# A minibinder interface on nucleoside 2-deoxyribosyltransferase

The target is a bacterial nucleoside 2-deoxyribosyltransferase, an enzyme that transfers deoxyribose between nucleobases.

Target sequence: MKIYLAGPIFQCEDHECINWREEVKNSLDKIEVIDPMVRDYRETTNKDFKKIVESDKTEVDASDILLAYCTKPSAGTSMEVLYAWENGKKVYVITENGETSPWLLYHSHKVFKSIDEAIKYLHELSENS

The site is mostly helical. Target residues F49, V53, A75, M79, L82, P102, W103 and Y106 form a largely nonpolar surface, accompanied by the charged D48, K50, K57 and E86. A 73-residue minibinder meets it with two helices and their connecting loop.

Starting binder: GSRSPMFEGMTLEELKAEFPRLKAELAEMMREFLSGNGSEEELFQLQADIEEAIFFLFMYYDEIKDRIEELNN

Computed backbone of the complex, before any changes:
């Protein structure tokens, strides 16, 4: 079971885009997690959109589940969610500390009120597979 | 509460009818961006247009929700 982590990256502080990803990765130590934040694009002044899009699509294609934690509006997160939804991936959304996005809700199979709730569910799901 | 002036003169039925069209348009813009076709400058502009379209979709959603809540009170 492979889980892709989706959430805002651009113009985010570390507590907005890194801390939750580290919490999930540390808590899901037996589950493969694909985290695009390892390439930390926040400081990139020459944005190669085509390369970024190709990398993200490849990583979503390799995943079984997209887990979205979107605390502020994000075109990138919204597009990753649409891509996963249209390509037969499970889309799970965490609404903790953020406004509920109608776009993410429309394109989701399951919604969690907290990061901890999502982690607990994913552990149970991995044990039953 | 206060309403956005952009919805002045629109009925709840008109707002609900528009919402699926806005969703479909947004999905098409995203698919175009995800195709990677175009120059970097064109993709930058399309991403900005997508951000604006997301904002409008949220405003329509919030207005529809607020009006439904008013009817239930």
């Amino acid at each position: 079971m492979k889980i892709y982590l989706a959430g805002p990256i651009f113009q985010c502080e570390d507590h907005e885009c890194i801390n939750w990803r580290e919490e999930v990765k540390n808590s899901l130590d037996k589950i493969e997690v694909i985290d695009p934040m390892v390439r930390d694009y926040r400081e990139t002044t020459n944005k190669d959109f085509k390369k970024i899009v190709e990398s993200d699509k490849t990583e979503v294609d390799a995943s079984d589940i997209l887990l979205a934690y979107c605390t502020k509006p994000s075109a990138g997160t919204s597009m990753e969610v649409l891509y996963a939804w249209e390509n037969g991936k499970k889309v799970y959304v965490i609404t903790e500390n953020g406004e509920t996005s109608p776009w993410l809700l429309y394109h989701s199979h399951k919604v969690f009120k907290s990061i901890d709730e999502a982690i607990k569910y994913l552990h149970e799901l991995s044990e039953n597979s | 509460g206060s309403r956005s002036p952009m919805f002045e003169g629109m009925t709840l039925e008109e707002l609900k009818a528009e919402f699926p069209r806005l969703k479909a348009e947004l999905a098409e813009m995203m698919r175009e961006f995800l195709s990677g076709n175009g120059s970097e400058e064109e993709l930058f502009q399309l991403q900005a247009d997508i951000e604006e379209a997301i904002f409008f979709l949220f405003m329509y959603y919030d207005e529809i929700k607020d009006r439904i809540e008013e009817l239930n009170n």

All structures and outcomes here are computational predictions, untested by experiment. Each step makes a pair of substitutions in the binder and is compared with the reference, the best design up to that point, which is initially the starting binder.

## The target segment from D48 to K50

The first step is L26I+E40A. Binder L26, in helix 1, rests on target W103. Binder E40, in helix 2, lies against target D48 and F49 and hydrogen bonds to the backbone of F49 and K50. The predicted binding outlook is strongly negative. The variant has no reliable pose, so explanations are tentative, but alanine cannot make those side-chain hydrogen bonds, and isoleucine may fit the tryptophan differently.

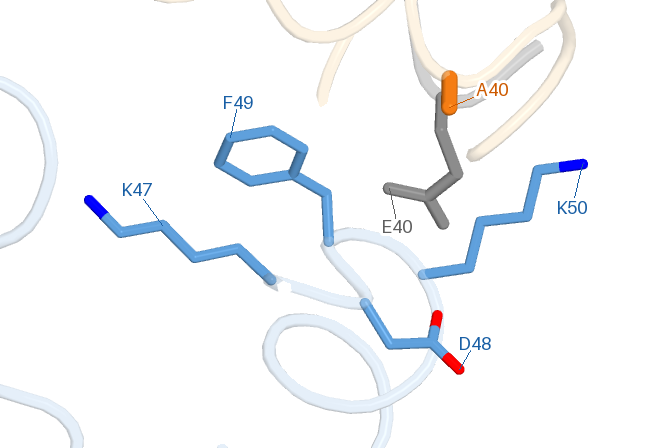
E40A laid onto the reference pose near target D48, F49 and K50, with the old side chain gray, the new one orange and target residues blue. The close-ups each come from a single predicted structure, whose polar contacts are dashed; a bond that most other predictions lack is treated as absent in the text.

E40R+E51D reverses the charge of binder E40, which sits near the like-charged target D48, and shortens binder E51, which grazes target A75. This variant should bind much less tightly than the reference. Its placement is uncertain. Arginine might seem to suit D48, but it cannot accept hydrogen bonds from backbone amides as glutamate can.

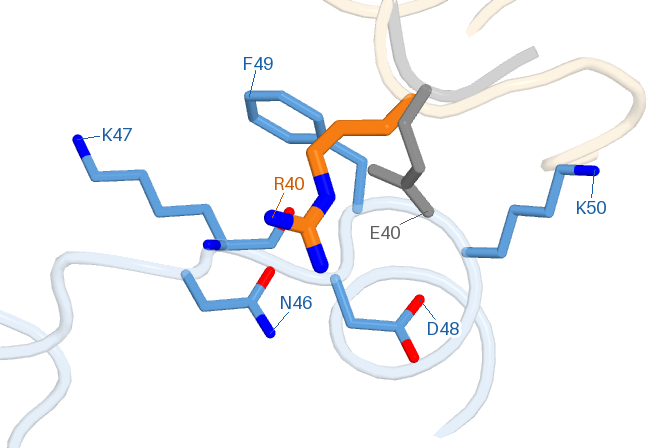
E40R on the reference pose, with target D48, F49 and K50.

E40K+F58M changes the same backbone-binding glutamate along with binder F58, which covers target S101 and P102. Relative to the reference, the pair is predicted to make the interaction far weaker. No dependable arrangement emerges. The results at position 40 suggest that its hydrogen bonds outweigh any repulsion from D48, although a second substitution is always present.

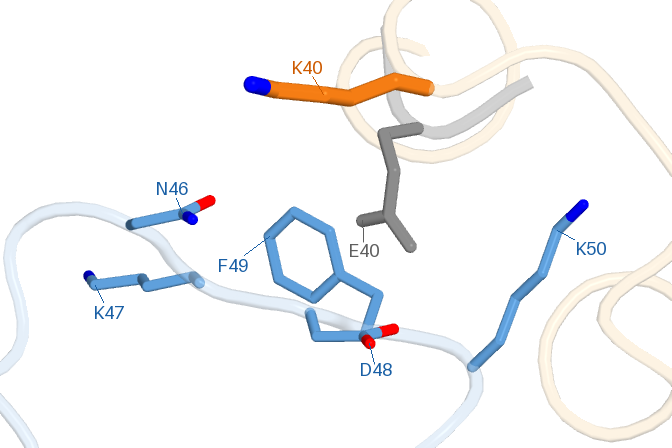
E40K on the reference pose, with target D48, F49 and K50.

## The surface around target M79 and its margins

In M30Y+E51Y, tyrosines replace binder M30, nestled among target S78, M79, L82 and W103, and binder E51, at the edge of target A75. All told, the variant is expected to bind much more weakly. The complex cannot be modelled with confidence. A rigid ring with a hydroxyl may be hard to accommodate where flexible methionine fits.

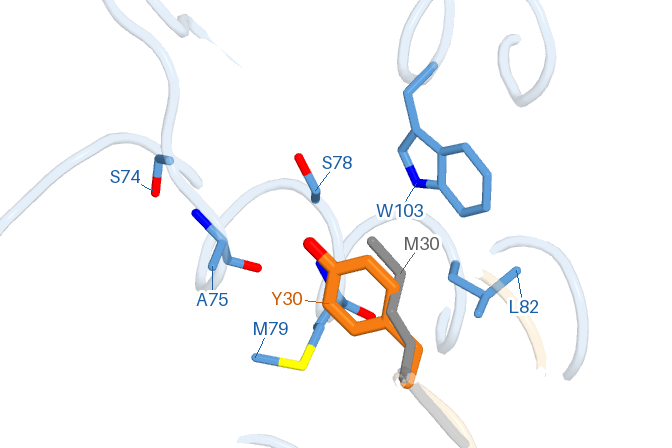
M30Y on the reference pose, with target S78, M79, L82 and W103.

R31K+Q47N alters binder R31, which forms a salt bridge with target E86, and binder Q47, which leans on target F49. With both in place, the binder is predicted to underperform the reference by a wide margin. Binder K31 only brushes target L82 and E86, binder N47 only skims target F49, A75 and M79, and binder E40 loses its packing on F49. Both new side chains are shorter, so insufficient reach is a plausible cause, even with the charge preserved.

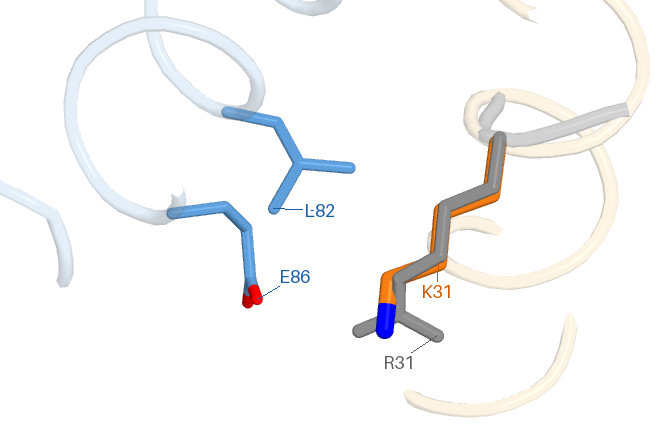
R31K with target L82 and E86.

L34A+I50L changes binder residues that both press on target M79; the backbone of L34 also hydrogen bonds to target K57. The computed outlook for binding is very unfavorable. The pose is left in doubt. Alanine could keep the backbone bond but gives up nonpolar surface, while leucine reshapes the neighboring contact.

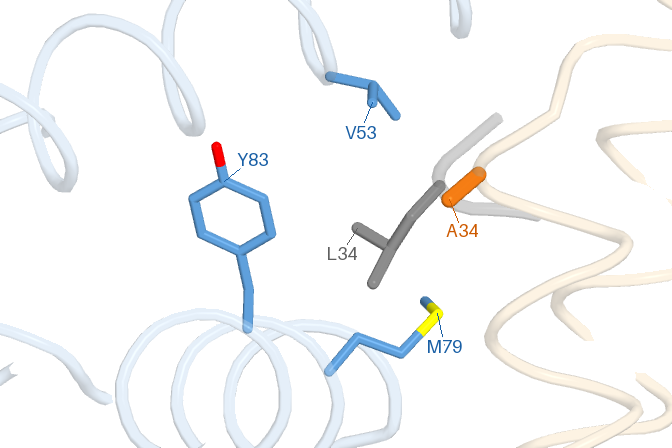
L34A on the reference pose, with target V53, M79 and Y83.

L34W+Y61L enlarges binder L34 beside target M79 and removes the ring of binder Y61 from target P102. The variant should hold the target far more loosely than the reference. It finds no convincing position. Given the alanine result, position 34 may need a medium-sized side chain, though losing an aromatic contact with proline could also matter.

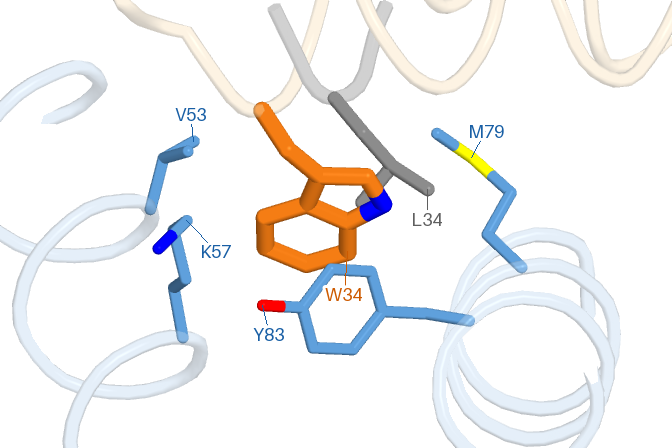
L34W with target V53, K57, M79 and Y83.

K23I+G36K involves binder K23, which lies along target Y106, and the binder's loop residue G36, which scarcely meets target K50. Compared with the reference, the modelled interaction is much weaker. There is no trustworthy pose to inspect. Isoleucine may be too short for Y106, and the new lysine could stiffen the loop or repel K50.

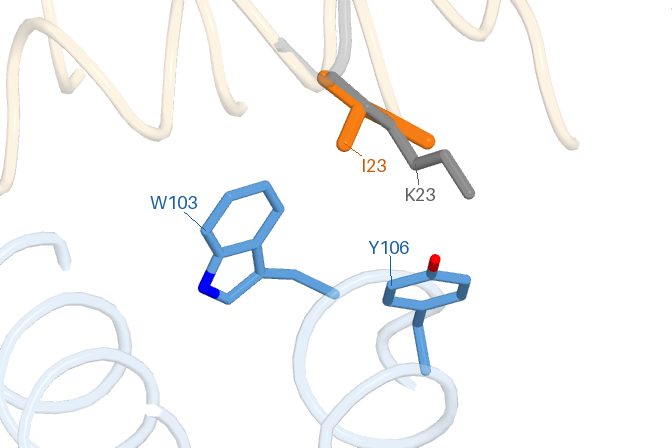
K23I on the reference pose, with target W103 and Y106.

## Contacts with target F49, A75 and E86

Q47L+E51F places hydrophobic residues on successive turns of binder helix 2, where Q47 contacts target F49 and E51 just reaches target A75. Overall, the variant is predicted to bind far more weakly. Its docking is unresolved, and the contacts offer no explanation. Adding hydrophobic residues here appears insufficient in itself.

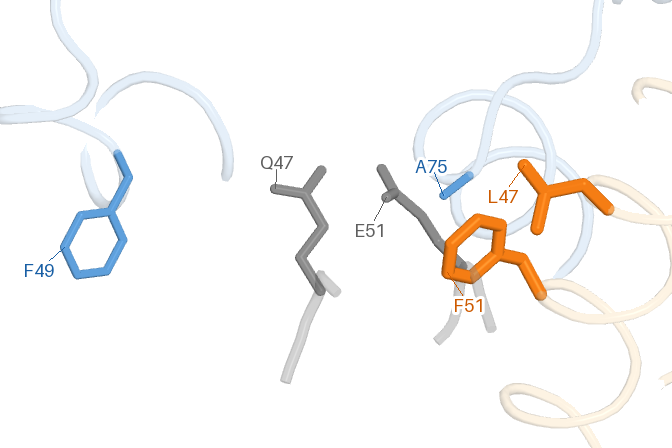
Q47L and E51F with target F49 and A75.

R31Q+F33Y neutralizes binder R31, the partner of target E86, and adds a hydroxyl to binder F33, which sits among target F49, V53 and M79. With these changes, the binder is expected to fall well short of the reference. No clear binding mode appears. Glutamine cannot form a salt bridge, and the hydroxyl may be costly to bury.

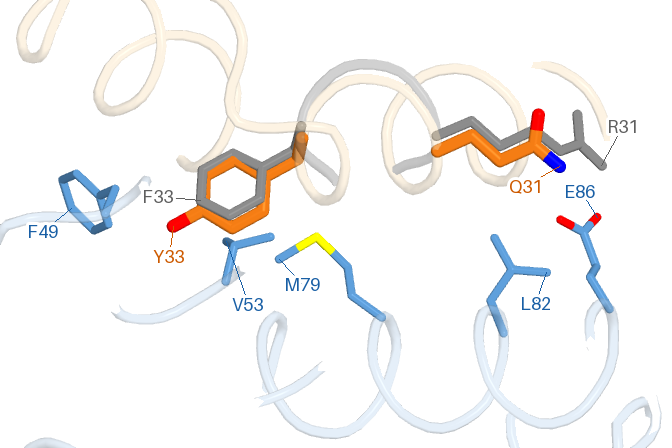
R31Q and F33Y on the reference pose, with target F49, V53, M79 and E86.

R31F+F33I revisits the binder's salt bridge to target E86 and its ring against target F49, V53 and M79. The binding outlook is predicted to be much poorer. The binder cannot be placed reliably. Phenylalanine offers E86 no charge, and isoleucine probably fills less of the nonpolar space.

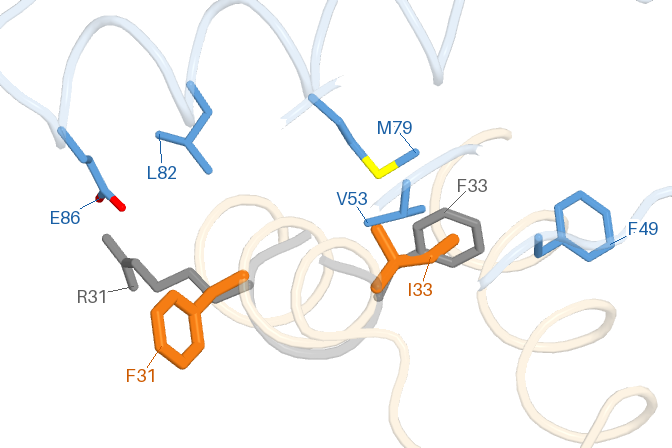
R31F and F33I on the reference pose, with target F49, V53, M79 and E86.

K23L+R31E replaces binder K23, beside target Y106, and binder R31, opposite target E86. This variant should bind considerably less tightly than the reference. Its orientation remains uncertain. Glutamate would face another negative charge, and leucine, like isoleucine, may cover Y106 poorly.

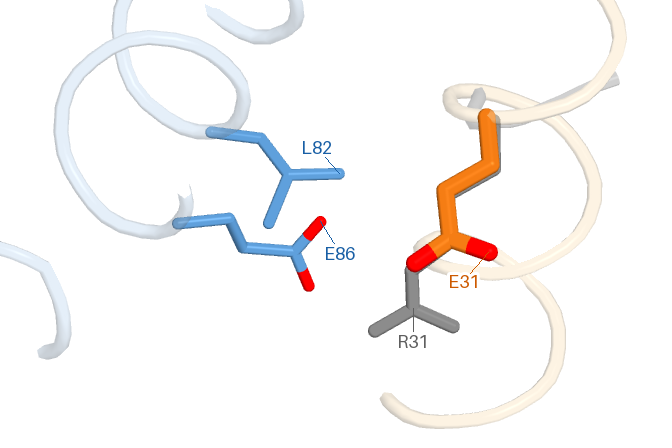
R31E on the reference pose, with target L82 and E86.

Q47M+I54V exchanges binder Q47, against target F49, and trims binder I54, against target A75. Relative to the reference, the interaction is computed to be far weaker. No credible complex results. Valine may leave a gap over the small alanine, while the effect of methionine cannot be separated out.

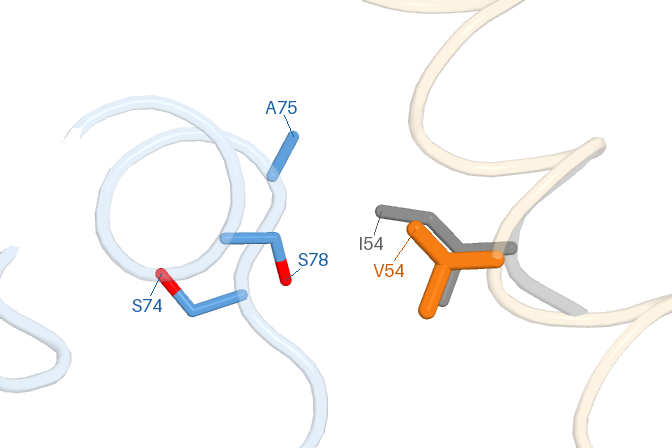
I54V on the reference pose, with target S74, A75 and S78.

## Across the site from target F49 to W103

A27P+L43F changes binder A27, lightly touching target L82 and W103, and binder L43, set against target F49 and K50. Taken together, the substitutions are predicted to weaken binding greatly. The pose is unreliable. Proline is likely to disturb helix 1, which obscures the contribution of phenylalanine.

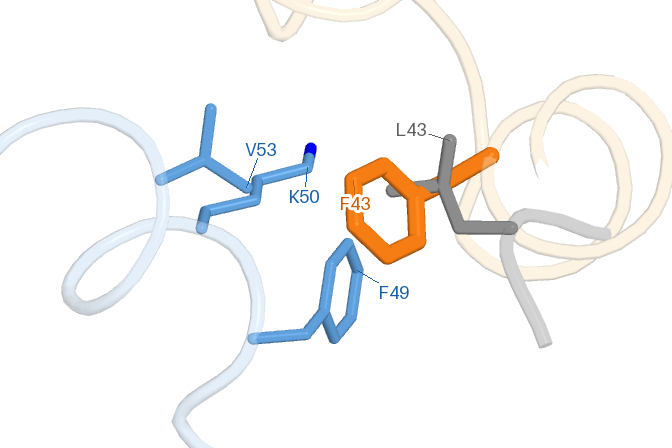
L43F with target F49, K50 and V53.

L34N+L43F combines the same change beside target F49 and K50 with replacement of binder L34, which rests on target M79. Carrying both, the binder is expected to perform far below the reference. Again the placement is doubtful. Polar asparagine is a poor match for methionine, and a rigid ring may crowd position 43.

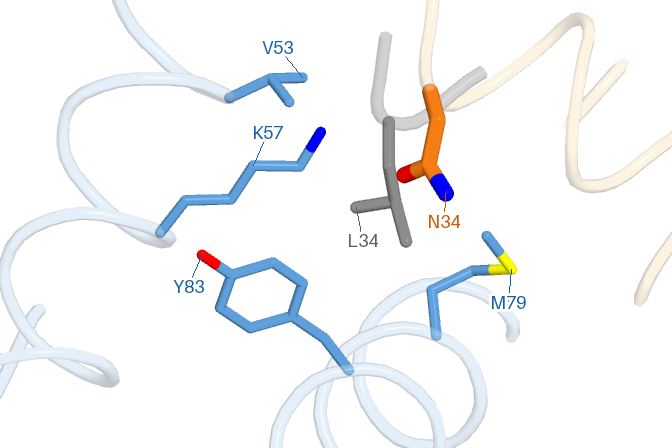
L34N with target V53, K57, M79 and Y83.

F33L+F44L removes the binder's aromatic rings from target F49, with F33 also contacting target V53 and M79. The modelled outlook for binding is sharply negative. The variant settles into no well-supported pose. Leucine remains hydrophobic, so the size and flat shape of phenylalanine may be what F49 requires.

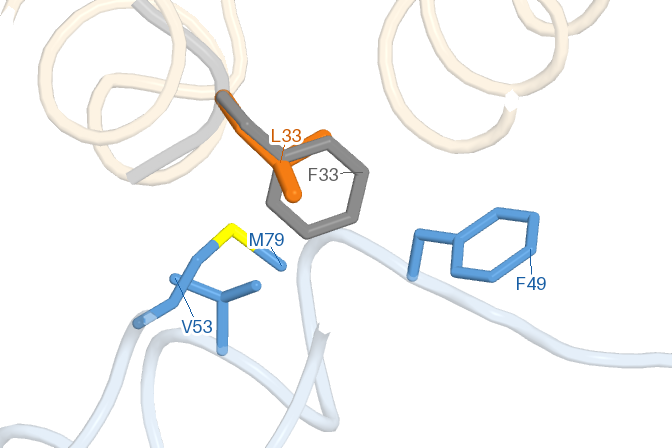
F33L on the reference pose, with target F49, V53 and M79.

Q47F+F58Q swaps residue types between binder Q47, on target F49, and binder F58, on target S101 and P102. The variant should bind more tightly than the reference. Binder F47 packs against target F49, A75 and M79, and binder Q58 hydrogen bonds to the backbone of target T100. Binder F19 and L57 also gain contact with target P102. The ring may span a space that asparagine, leucine and methionine fill less well, although either substitution could account for the gain. Both are carried forward as the new reference.

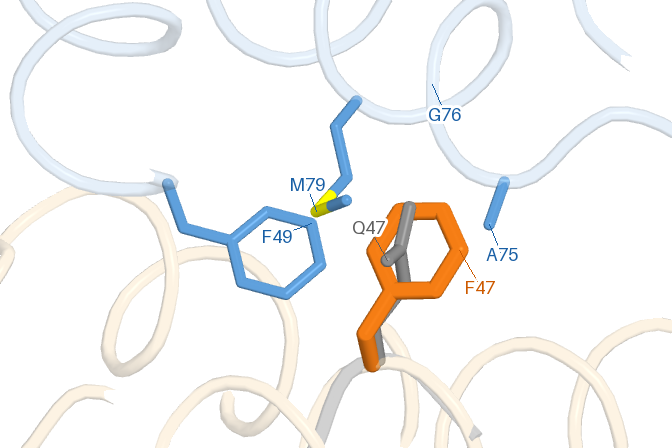
Q47F with target F49, A75, G76 and M79.

K23F+L43M, made on this reference, replaces binder K23 along target Y106 and binder L43 against target F49 and K50. Relative to the reference, the pair is predicted to make the interaction stronger. Binder F23 lies against target W103, Y106 and H107, binder M43 retains the leucine's partners, and binder F47 now reaches target F10. An aromatic ring probably suits this cluster of rings better than isoleucine or leucine, and methionine may adapt where phenylalanine cannot. Their separate effects are unknown, and both are kept.

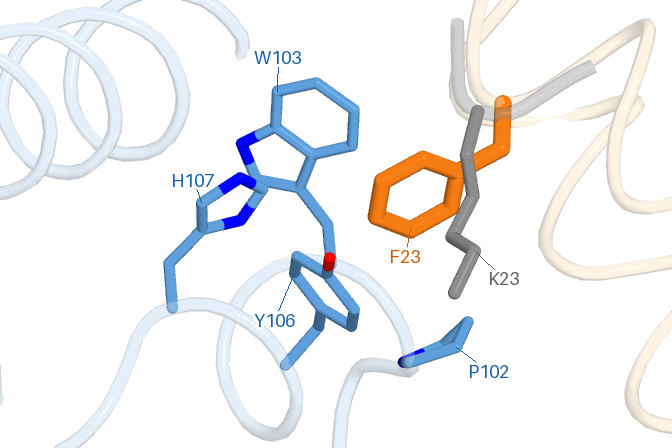
K23F with target P102, W103, Y106 and H107.

## What the target asks of a binder

The best design overall is K23F+L43M+Q47F+F58Q, whose interface is predicted with confidence.

Final binder: GSRSPMFEGMTLEELKAEFPRLFAELAEMMREFLSGNGSEEEMFQLFADIEEAIFFLQMYYDEIKDRIEELNN

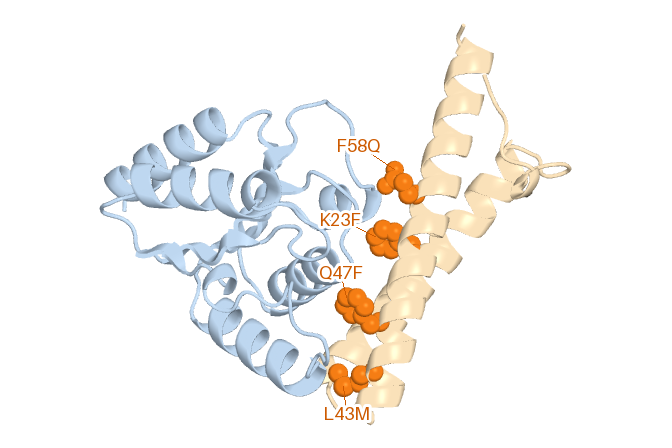
The whole final complex, with the target pale blue, the binder pale orange and side chains that differ from the start as orange spheres.

The predictions favor aromatic side chains at binder positions 33, 44 and 47 around target F49, and at position 23 against target W103, Y106 and H107. Between these regions, medium-sized nonpolar residues suit binder positions 26, 30, 34, 50 and 54, covering target W103, M79 and A75, while flexible methionine fits at 43. Binder F19, L57 and Y61 cover target P102. Glutamine is compatible with position 58, though its bond to target T100 is not evident in the final model.

The favored polar anchors are binder R31, paired with target E86, and binder E40, bonded to the backbone of target F49 and K50. The binder's backbone at L34 and G38 adds hydrogen bonds to target K57 and K50, respectively.

Because substitutions always come in pairs, the cautions at individual positions are inferences. The predictions argue against replacing either charged anchor, shrinking the rings at 33 and 44, putting bulky rings at 30, 34 or 43, making 34 small or polar, and introducing proline into helix 1.